Scientist: How does an antibody grip a site made largely of loops and short helical stretches, where exposed backbone and polar groups mingle with greasy and aromatic side chains? The target is an NlpC/P60 domain-containing protein from Oscillospiraceae.

Target sequence: MGRLTAQGLYNICTPVTADQAKPGDLVFFVGTYDTPGVSHVGLYVGNSVMLHCGDPISYTNLNSSYWQQHFYCYGRLP

Starting Fv: VH: EVQLVESGGGLVQPGRSLRLSCAASGFTFSSKIMHWVRQAPGKGLEWVSGIMPTGSSTDYADSVKGRFTISRDNAKNSLYLQMNSLRAEDTALYYCAKVEYSRDRPGPAMDYWGQGTLVTVSS VL: DIQMTQSPSSLSASVGDRVTITCRASQSINIKLNWFQHKPGKAPKLLIYGASNLQSGVPSRFSGSGSGTDFTLTISSLQPEDFATYYCQQGPRPDRATFGQGTKLEIK

Modelled complex:
Amino acid sequence: MGRLTAQGLYNICTPVTADQAKPGDLVFFVGTYDTPGVSHVGLYVGNSVMLHCGDPISYTNLNSSYWQQHFYCYGRLP
Amino acid sequence: EVQLVESGGGLVQPGRSLRLSCAASGFTFSSKIMHWVRQAPGKGLEWVSGIMPTGSSTDYADSVKGRFTISRDNAKNSLYLQMNSLRAEDTALYYCAKVEYSRDRPGPAMDYWGQGTLVTVSS
Amino acid sequence: DIQMTQSPSSLSASVGDRVTITCRASQSINIKLNWFQHKPGKAPKLLIYGASNLQSGVPSRFSGSGSGTDFTLTISSLQPEDFATYYCQQGPRPDRATFGQGTKLEIK
Repeated sequence: MGRLTAQGLYNICTPVTADQAKPGDLVFFVGTYDTPGVSHVGLYVGNSVMLHCGDPISYTNLNSSYWQQHFYCYGRLP
Repeated sequence: EVQLVESGGGLVQPGRSLRLSCAASGFTFSSKIMHWVRQAPGKGLEWVSGIMPTGSSTDYADSVKGRFTISRDNAKNSLYLQMNSLRAEDTALYYCAKVEYSRDRPGPAMDYWGQGTLVTVSS
Repeated sequence: DIQMTQSPSSLSASVGDRVTITCRASQSINIKLNWFQHKPGKAPKLLIYGASNLQSGVPSRFSGSGSGTDFTLTISSLQPEDFATYYCQQGPRPDRATFGQGTKLEIK
């Protein structure tokens, strides 16, 4: 798989709900910076936590106010 | 209860301007993507414009690009459409719609629409 | 942009009929396809999201299916209140949308 933007990864994913999301799924966000469409993506690792390139690469709680405000959907790669 | 109430429509001559408003309540407006969609008489639904939750990014249909500007005021829970250089083909019922995207549903969708505000562009 | 083509453009049917409306995307959109009902004088109403998920408050006679490029909306037993225009919709980006041209469902 070549390098894709967050929007590009979203385009190929099947959306899933939080109760169906499992480790290895992606989580997509909007409005994290000035860009059209999906602006950020993380790797879901379970328990409402993602691994993402937040500068530095880090584990982040998806329940925080900031990430809830920017949440768009979970996605599953084909 | 979710509510979206459009206003600002009316009769206007070609070349003039109108500003539409959409007042939102019953949900966290500042966290939702919003759209304007219109329907001209005898035609189907046509997407007009969309705006990200913070207002940082916007997009427009080619038919209105350069003439219409979408904006939002999250402190007032309000969405706007500034329509300049109006043409007869802009005559339509204009809806605002919110996109629902939550952890509990698979996929974003325009799950609630206002009743629309009518814009008539005629000499 | 991805083009959405609905078929048929219009149809006539009787109460109790099974009705099928199709939507074809010019490129694969996975299951990222929504269906709307629109009646004159009313706001458009979301019926189906994510190709096959029934929106809350929508009667179970409505169902959606399909993936990739071909999608179907089915009404299993047409009711008088179902006479309307139906639209499929997808968006290449969260702040952009594309509608099909619509399918008008009329009383036979």

Colleague: Every structure and binding effect here comes from prediction, not from experiment. Numbering runs sequentially along each chain. Antibody residues carry HC or LC, for heavy or light chain, and unlabelled residues are the target's.

Scientist: The first trial pairs HC S57N with HC P108T. The serine hydrogen-bonds to the Thr35 backbone, and the proline rests on Tyr72.

Colleague: The pair is predicted to weaken binding, and no reliable pose emerges. Losing proline's rigidity may matter, but either mutation could be responsible.

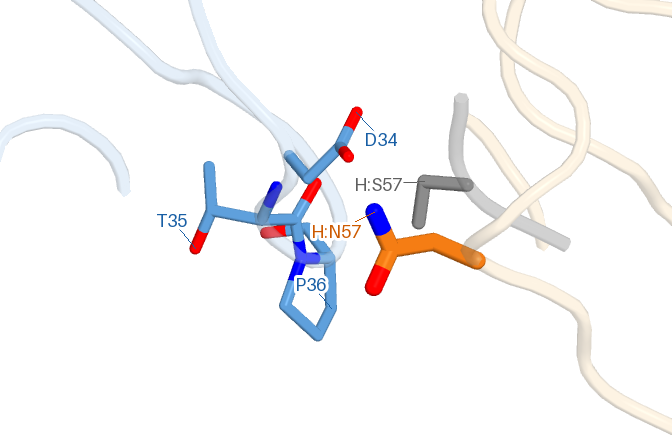
HC S57N near Asp34, Thr35 and Pro36, with the old side chain gray, the new one orange and target residues blue. Throughout, dashed lines are the polar contacts of just the one model drawn; the text follows the consensus of the predictions, so the two can differ.

Scientist: What about HC G107N and P108E with LC R93S and P94G? HC Gly107 grazes Pro15, and HC Pro108 meets Tyr72. LC Arg93 lies against Gln7, Pro36 and Gly37, and LC Pro94 against Val30, Gly37, Val38 and Tyr72.

Colleague: They are predicted to destabilize the complex greatly, leaving its geometry uncertain. Removing both prolines plausibly loosens the loops and strips nonpolar cover from Tyr72.

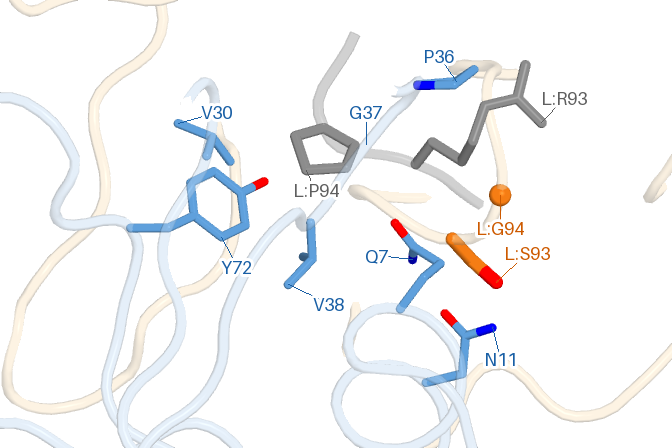
LC P94G and R93S laid onto the parent's pose, near Gln7, Val30, Gly37 and Tyr72.

Scientist: HC D104K reverses a charge that only brushes Thr17.

Colleague: Binding is predicted to weaken. No dependable pose results, and so marginal a contact doesn't explain the loss.

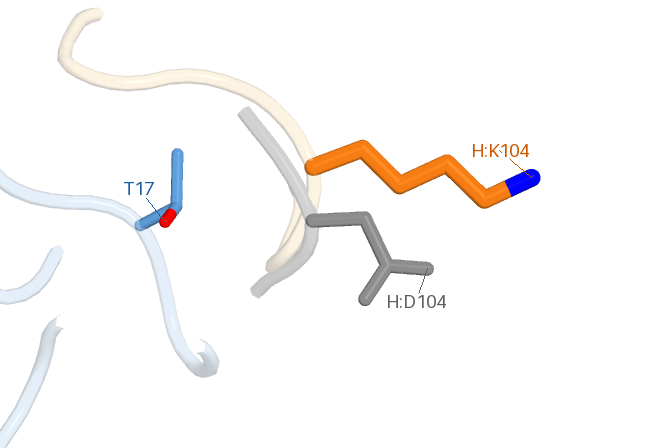
HC D104K beside Thr17.

Scientist: Now HC D104K comes with LC K32H, G91F and D95E. LC Lys32 hydrogen-bonds to the backbone of Tyr10, Asn11 and Cys13 and packs against Tyr10 and Pro15. LC Gly91 has no steady partner, and LC Asp95 skims Pro36 and Gly37.

Colleague: This set is predicted to stabilize the complex and becomes the parent. LC His32 keeps the packing and the bonds to Tyr10 and Cys13. LC Glu95 packs on Pro36 and bonds to the Gly37 backbone, perhaps thanks to its extra methylene. HC Lys104 and LC Phe91 add little contact, and HC Ser57 loses its bond. Since HC D104K does poorly alone, the gain probably involves the light chain.

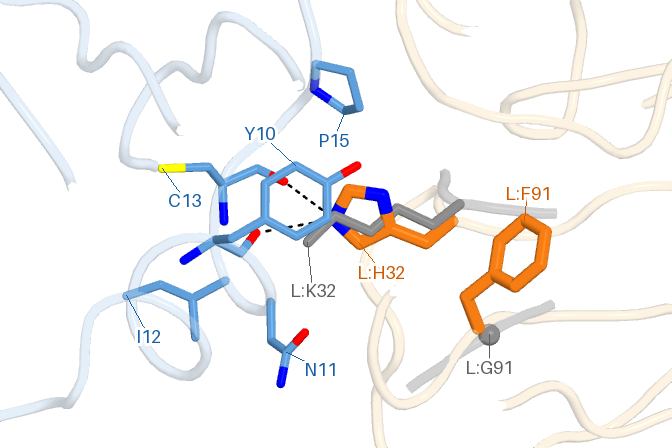
LC K32H and G91F with Tyr10, Asn11, Cys13 and Pro15.

Scientist: Next are HC S102T and R103S with LC I31A and R93S. HC Ser102 is just within reach of Phe71. HC Arg103 bonds backbone to backbone with Ala18, hydrogen-bonds to Asn63, and lies on Phe71 and Tyr74. LC Ile31 covers Thr14 and Pro15, while LC Arg93 meets Gln7.

Colleague: Together they are predicted to weaken binding sharply, with no trustworthy pose. Serine cannot span aromatic rings as arginine does, and alanine covers less than isoleucine, so lost packing is a likely cause.

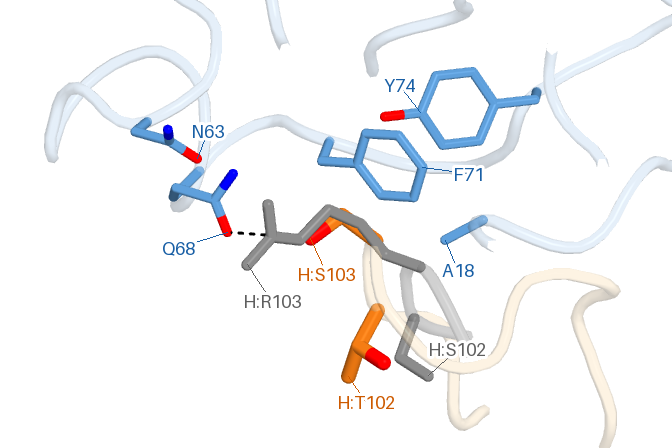
HC R103S and S102T near Ala18, Asn63, Phe71 and Tyr74.

Scientist: And HC S57N with LC P94Y? The serine now only skirts Thr35 and Pro36, while the proline sits among Val30, Gly37, Val38 and Tyr72.

Colleague: The pair is predicted to destabilize the complex severely, and its placement is unresolved. Tyrosine may not fit the proline's niche, though HC S57N could contribute.

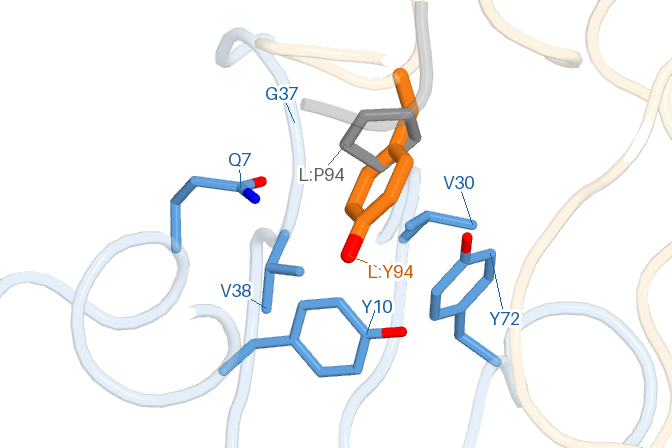
LC P94Y among Val30, Gly37, Val38 and Tyr72.

Scientist: Consider LC P92Q and R93N. The proline lightly touches Gln7 and Asn11, and the arginine packs against Gln7.

Colleague: These are predicted to strengthen binding, so both carry forward. LC Gln92 bonds through its backbone to Gln7 and packs on Asn11, while LC Asn93 only grazes Gln7. LC Asn30 trades its Thr14 bond for the Asn11 backbone, and HC Ser56 bonds to Asp34. Neutral amides may suit this amide-rich helix, but the two mutations can't be separated.

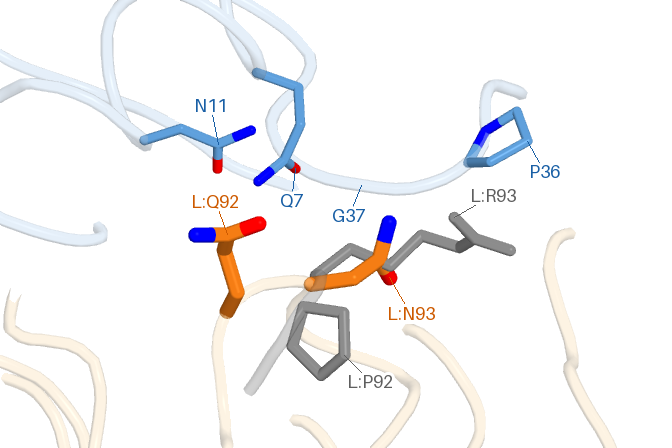
LC P92Q and R93N near Gln7 and Asn11.

Scientist: HC Y101M replaces a ring that packs against Phe71 and Tyr72. What happens?

Colleague: That mutation alone is predicted to weaken binding greatly. Methionine keeps Tyr72 but loses Phe71, and the HC Ser56 bond disappears. New contacts elsewhere with Val30 and Gln69 don't compensate. A broad, rigid ring seems better able to engage both aromatics.

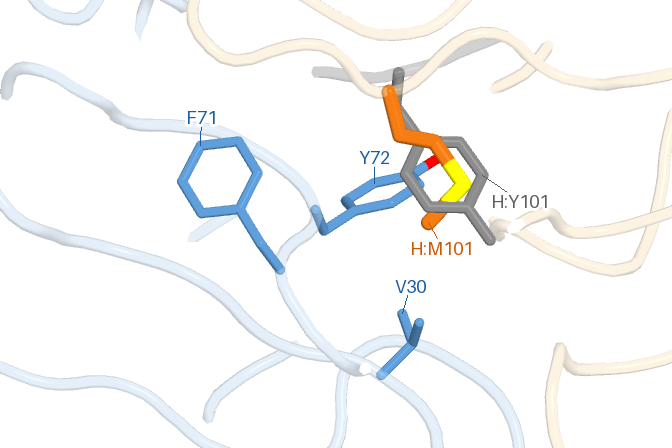
HC Y101M beside Phe71 and Tyr72.

Scientist: Take HC Y101N, at that same aromatic contact, with LC H32R, N93R and E95T. LC His32 now packs on Tyr10 and Asn11 and bonds to their backbone. LC Asn93 brushes Gln7, and LC Glu95 holds Pro36 and Gly37.

Colleague: The combination is predicted to destabilize the complex markedly. HC Asn101 bonds to the Phe71 backbone but packs only on Tyr72. LC Arg32 bonds to Tyr10 and Cys13, LC Arg93 makes glancing contacts, and LC Thr95 loses Gly37. HC Arg103 also loses its Ala18 bond. The new hydrogen bonds apparently cannot offset those losses.

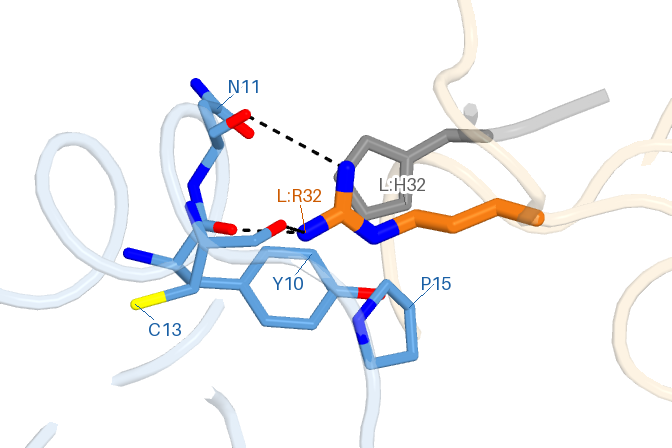
LC H32R with Tyr10, Asn11, Cys13 and Pro15.

Scientist: What of HC P53I, where the proline scarcely reaches Val30?

Colleague: Isoleucine is predicted to stabilize the complex, giving a new parent. It packs on Val30 and Gly31, and HC Met52 also gains Gly31. A branched aliphatic side chain probably fills space that proline leaves open.

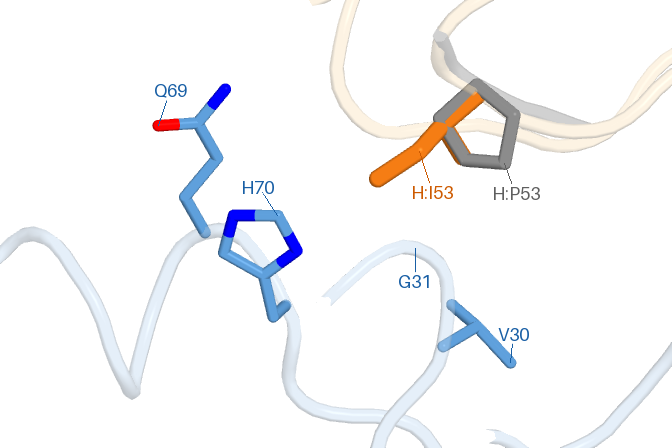
HC P53I near Val30 and Gly31.

Scientist: Another trial combines HC S30L, I53L, S56M and Y101A. The serines graze Gln69 and Asp34 respectively, the isoleucine covers Val30 and Gly31, and the tyrosine spans Phe71 and Tyr72.

Colleague: Binding is predicted to weaken substantially. HC Leu30 packs on Gln69, HC Met56 on Asp34, and HC Leu53 on Val30 and His70, but HC Ala101 keeps only Tyr72. Given the HC Y101M result, the missing ring could be explanation enough, so the others remain unjudged.

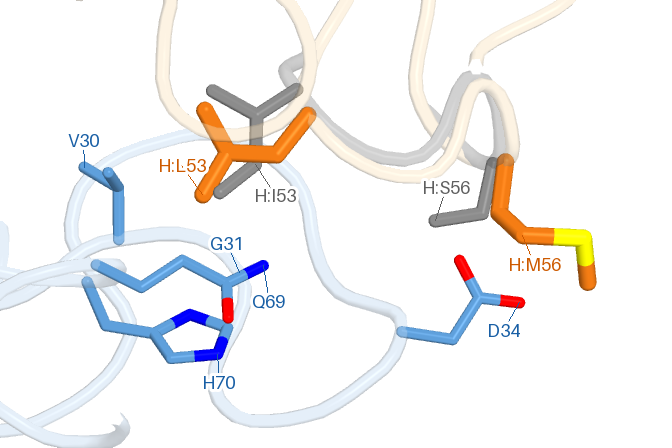
HC I53L and S56M near Val30, Gly31, Asp34 and His70.

Scientist: How about HC S31Q and Y101K with LC F91W and E95D? HC Ser31 and LC Phe91 lightly touch Gln69 and Tyr72 respectively. HC Tyr101 has its aromatic partners, and LC Glu95 has Pro36 and Gly37.

Colleague: They are predicted to destabilize the complex heavily, and no convincing pose is found. Losing the tyrosine is again a suspect, and the shorter aspartate may fall short of Gly37.

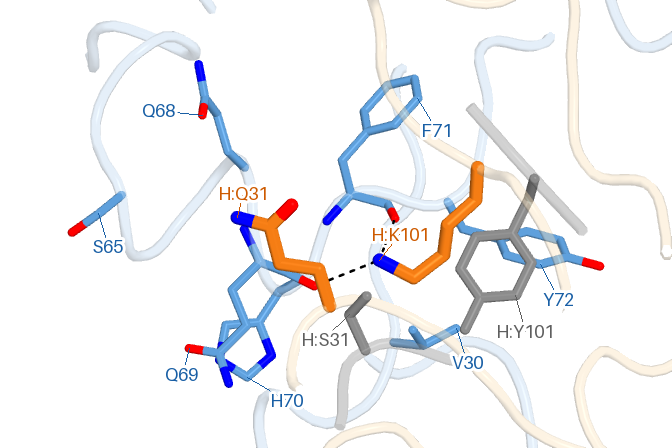
HC Y101K and S31Q near Gln69, Phe71 and Tyr72.

Scientist: Then there is HC P106E with LC H32V. The proline lies on Val16 and Thr17, and the histidine bonds to and packs on Tyr10 and Asn11.

Colleague: This pair is predicted to weaken binding drastically, with the pose left in doubt. Valine's side chain cannot hydrogen-bond, and glutamate brings charge to a packing position, so either could be costly.

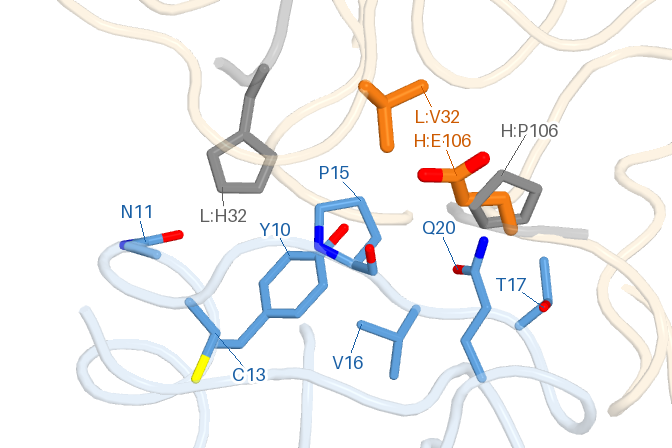
HC P106E and LC H32V near Tyr10, Asn11, Val16 and Thr17.

Scientist: HC I53Y puts an aromatic ring where isoleucine packs on Val30 and Gly31.

Colleague: It is predicted to destabilize the complex greatly. Tyrosine keeps that packing and adds bonds to His70 and the Val30 backbone, yet HC Met52 loses Gly31 and HC Tyr101 loses Phe71. Its bulk may nudge those neighbours out of place.

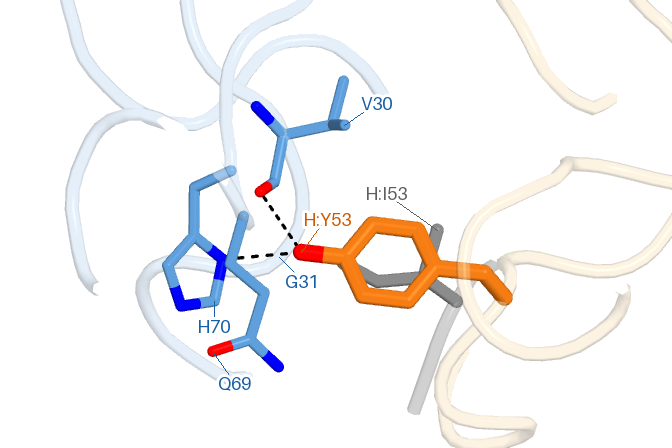
HC I53Y with Val30, Gly31 and His70.

Scientist: What about HC R103V and G107V with LC N30Y and E95Y? HC Arg103 bonds to Ala18 and packs on it and Phe71, while HC Gly107 skims Pro15. LC Asn30 bonds to the backbone of Asn11 and Cys13, and LC Glu95 to that of Gly37.

Colleague: The set is predicted to weaken binding severely, and no firm pose remains. Several anchors change at once, which may explain the loss without singling one out.

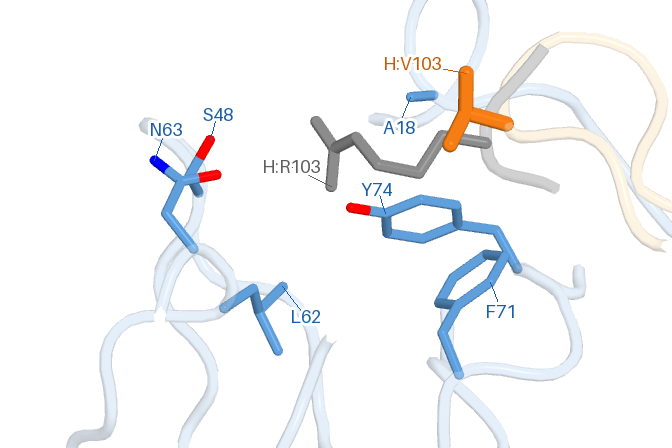
HC R103V laid onto the parent's pose, near Ala18, Asn63, Phe71 and Tyr74.

Scientist: Which design comes out best overall?

Colleague: The one carrying HC P53I and D104K with LC K32H, G91F, P92Q, R93N and D95E. It is predicted to strengthen binding greatly over the start, with a confidently modelled interface.

Final Fv: VH: EVQLVESGGGLVQPGRSLRLSCAASGFTFSSKIMHWVRQAPGKGLEWVSGIMITGSSTDYADSVKGRFTISRDNAKNSLYLQMNSLRAEDTALYYCAKVEYSRKRPGPAMDYWGQGTLVTVSS VL: DIQMTQSPSSLSASVGDRVTITCRASQSINIHLNWFQHKPGKAPKLLIYGASNLQSGVPSRFSGSGSGTDFTLTISSLQPEDFATYYCQQFQNPERATFGQGTKLEIK

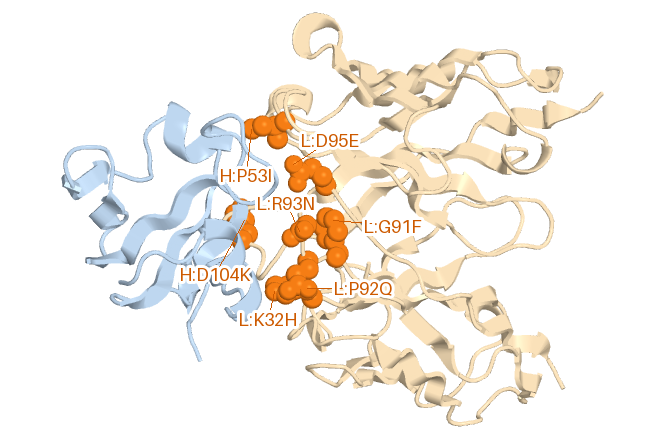
The final complex, with the target pale blue, the binder pale orange and side chains that differ from the start as orange spheres.

Scientist: So what does this target want from a binder?

Colleague: The predictions favor an aromatic ring at HC Tyr101, across Phe71 and Tyr72, and a branched aliphatic side chain at HC Ile53, over Val30 and Gly31 beside HC Met52 and HC Ile33. Single mutations support those two preferences.

The rest is inferred from contacts and combined mutations. The favored design keeps the long HC Arg103 against Ala18 and Phe71, and compact prolines for packing at HC 106, HC 108 and LC 94. It offers polar partners to exposed backbone: LC Asn30 and LC His32 along Tyr10 to Cys13, and LC Glu95 at Gly37. The amides LC Gln92 and LC Asn93 face Gln7 and Asn11.

The predictions argue against removing the ring at HC 101, putting one at HC 53, or trading established packing for extra hydrogen bonds.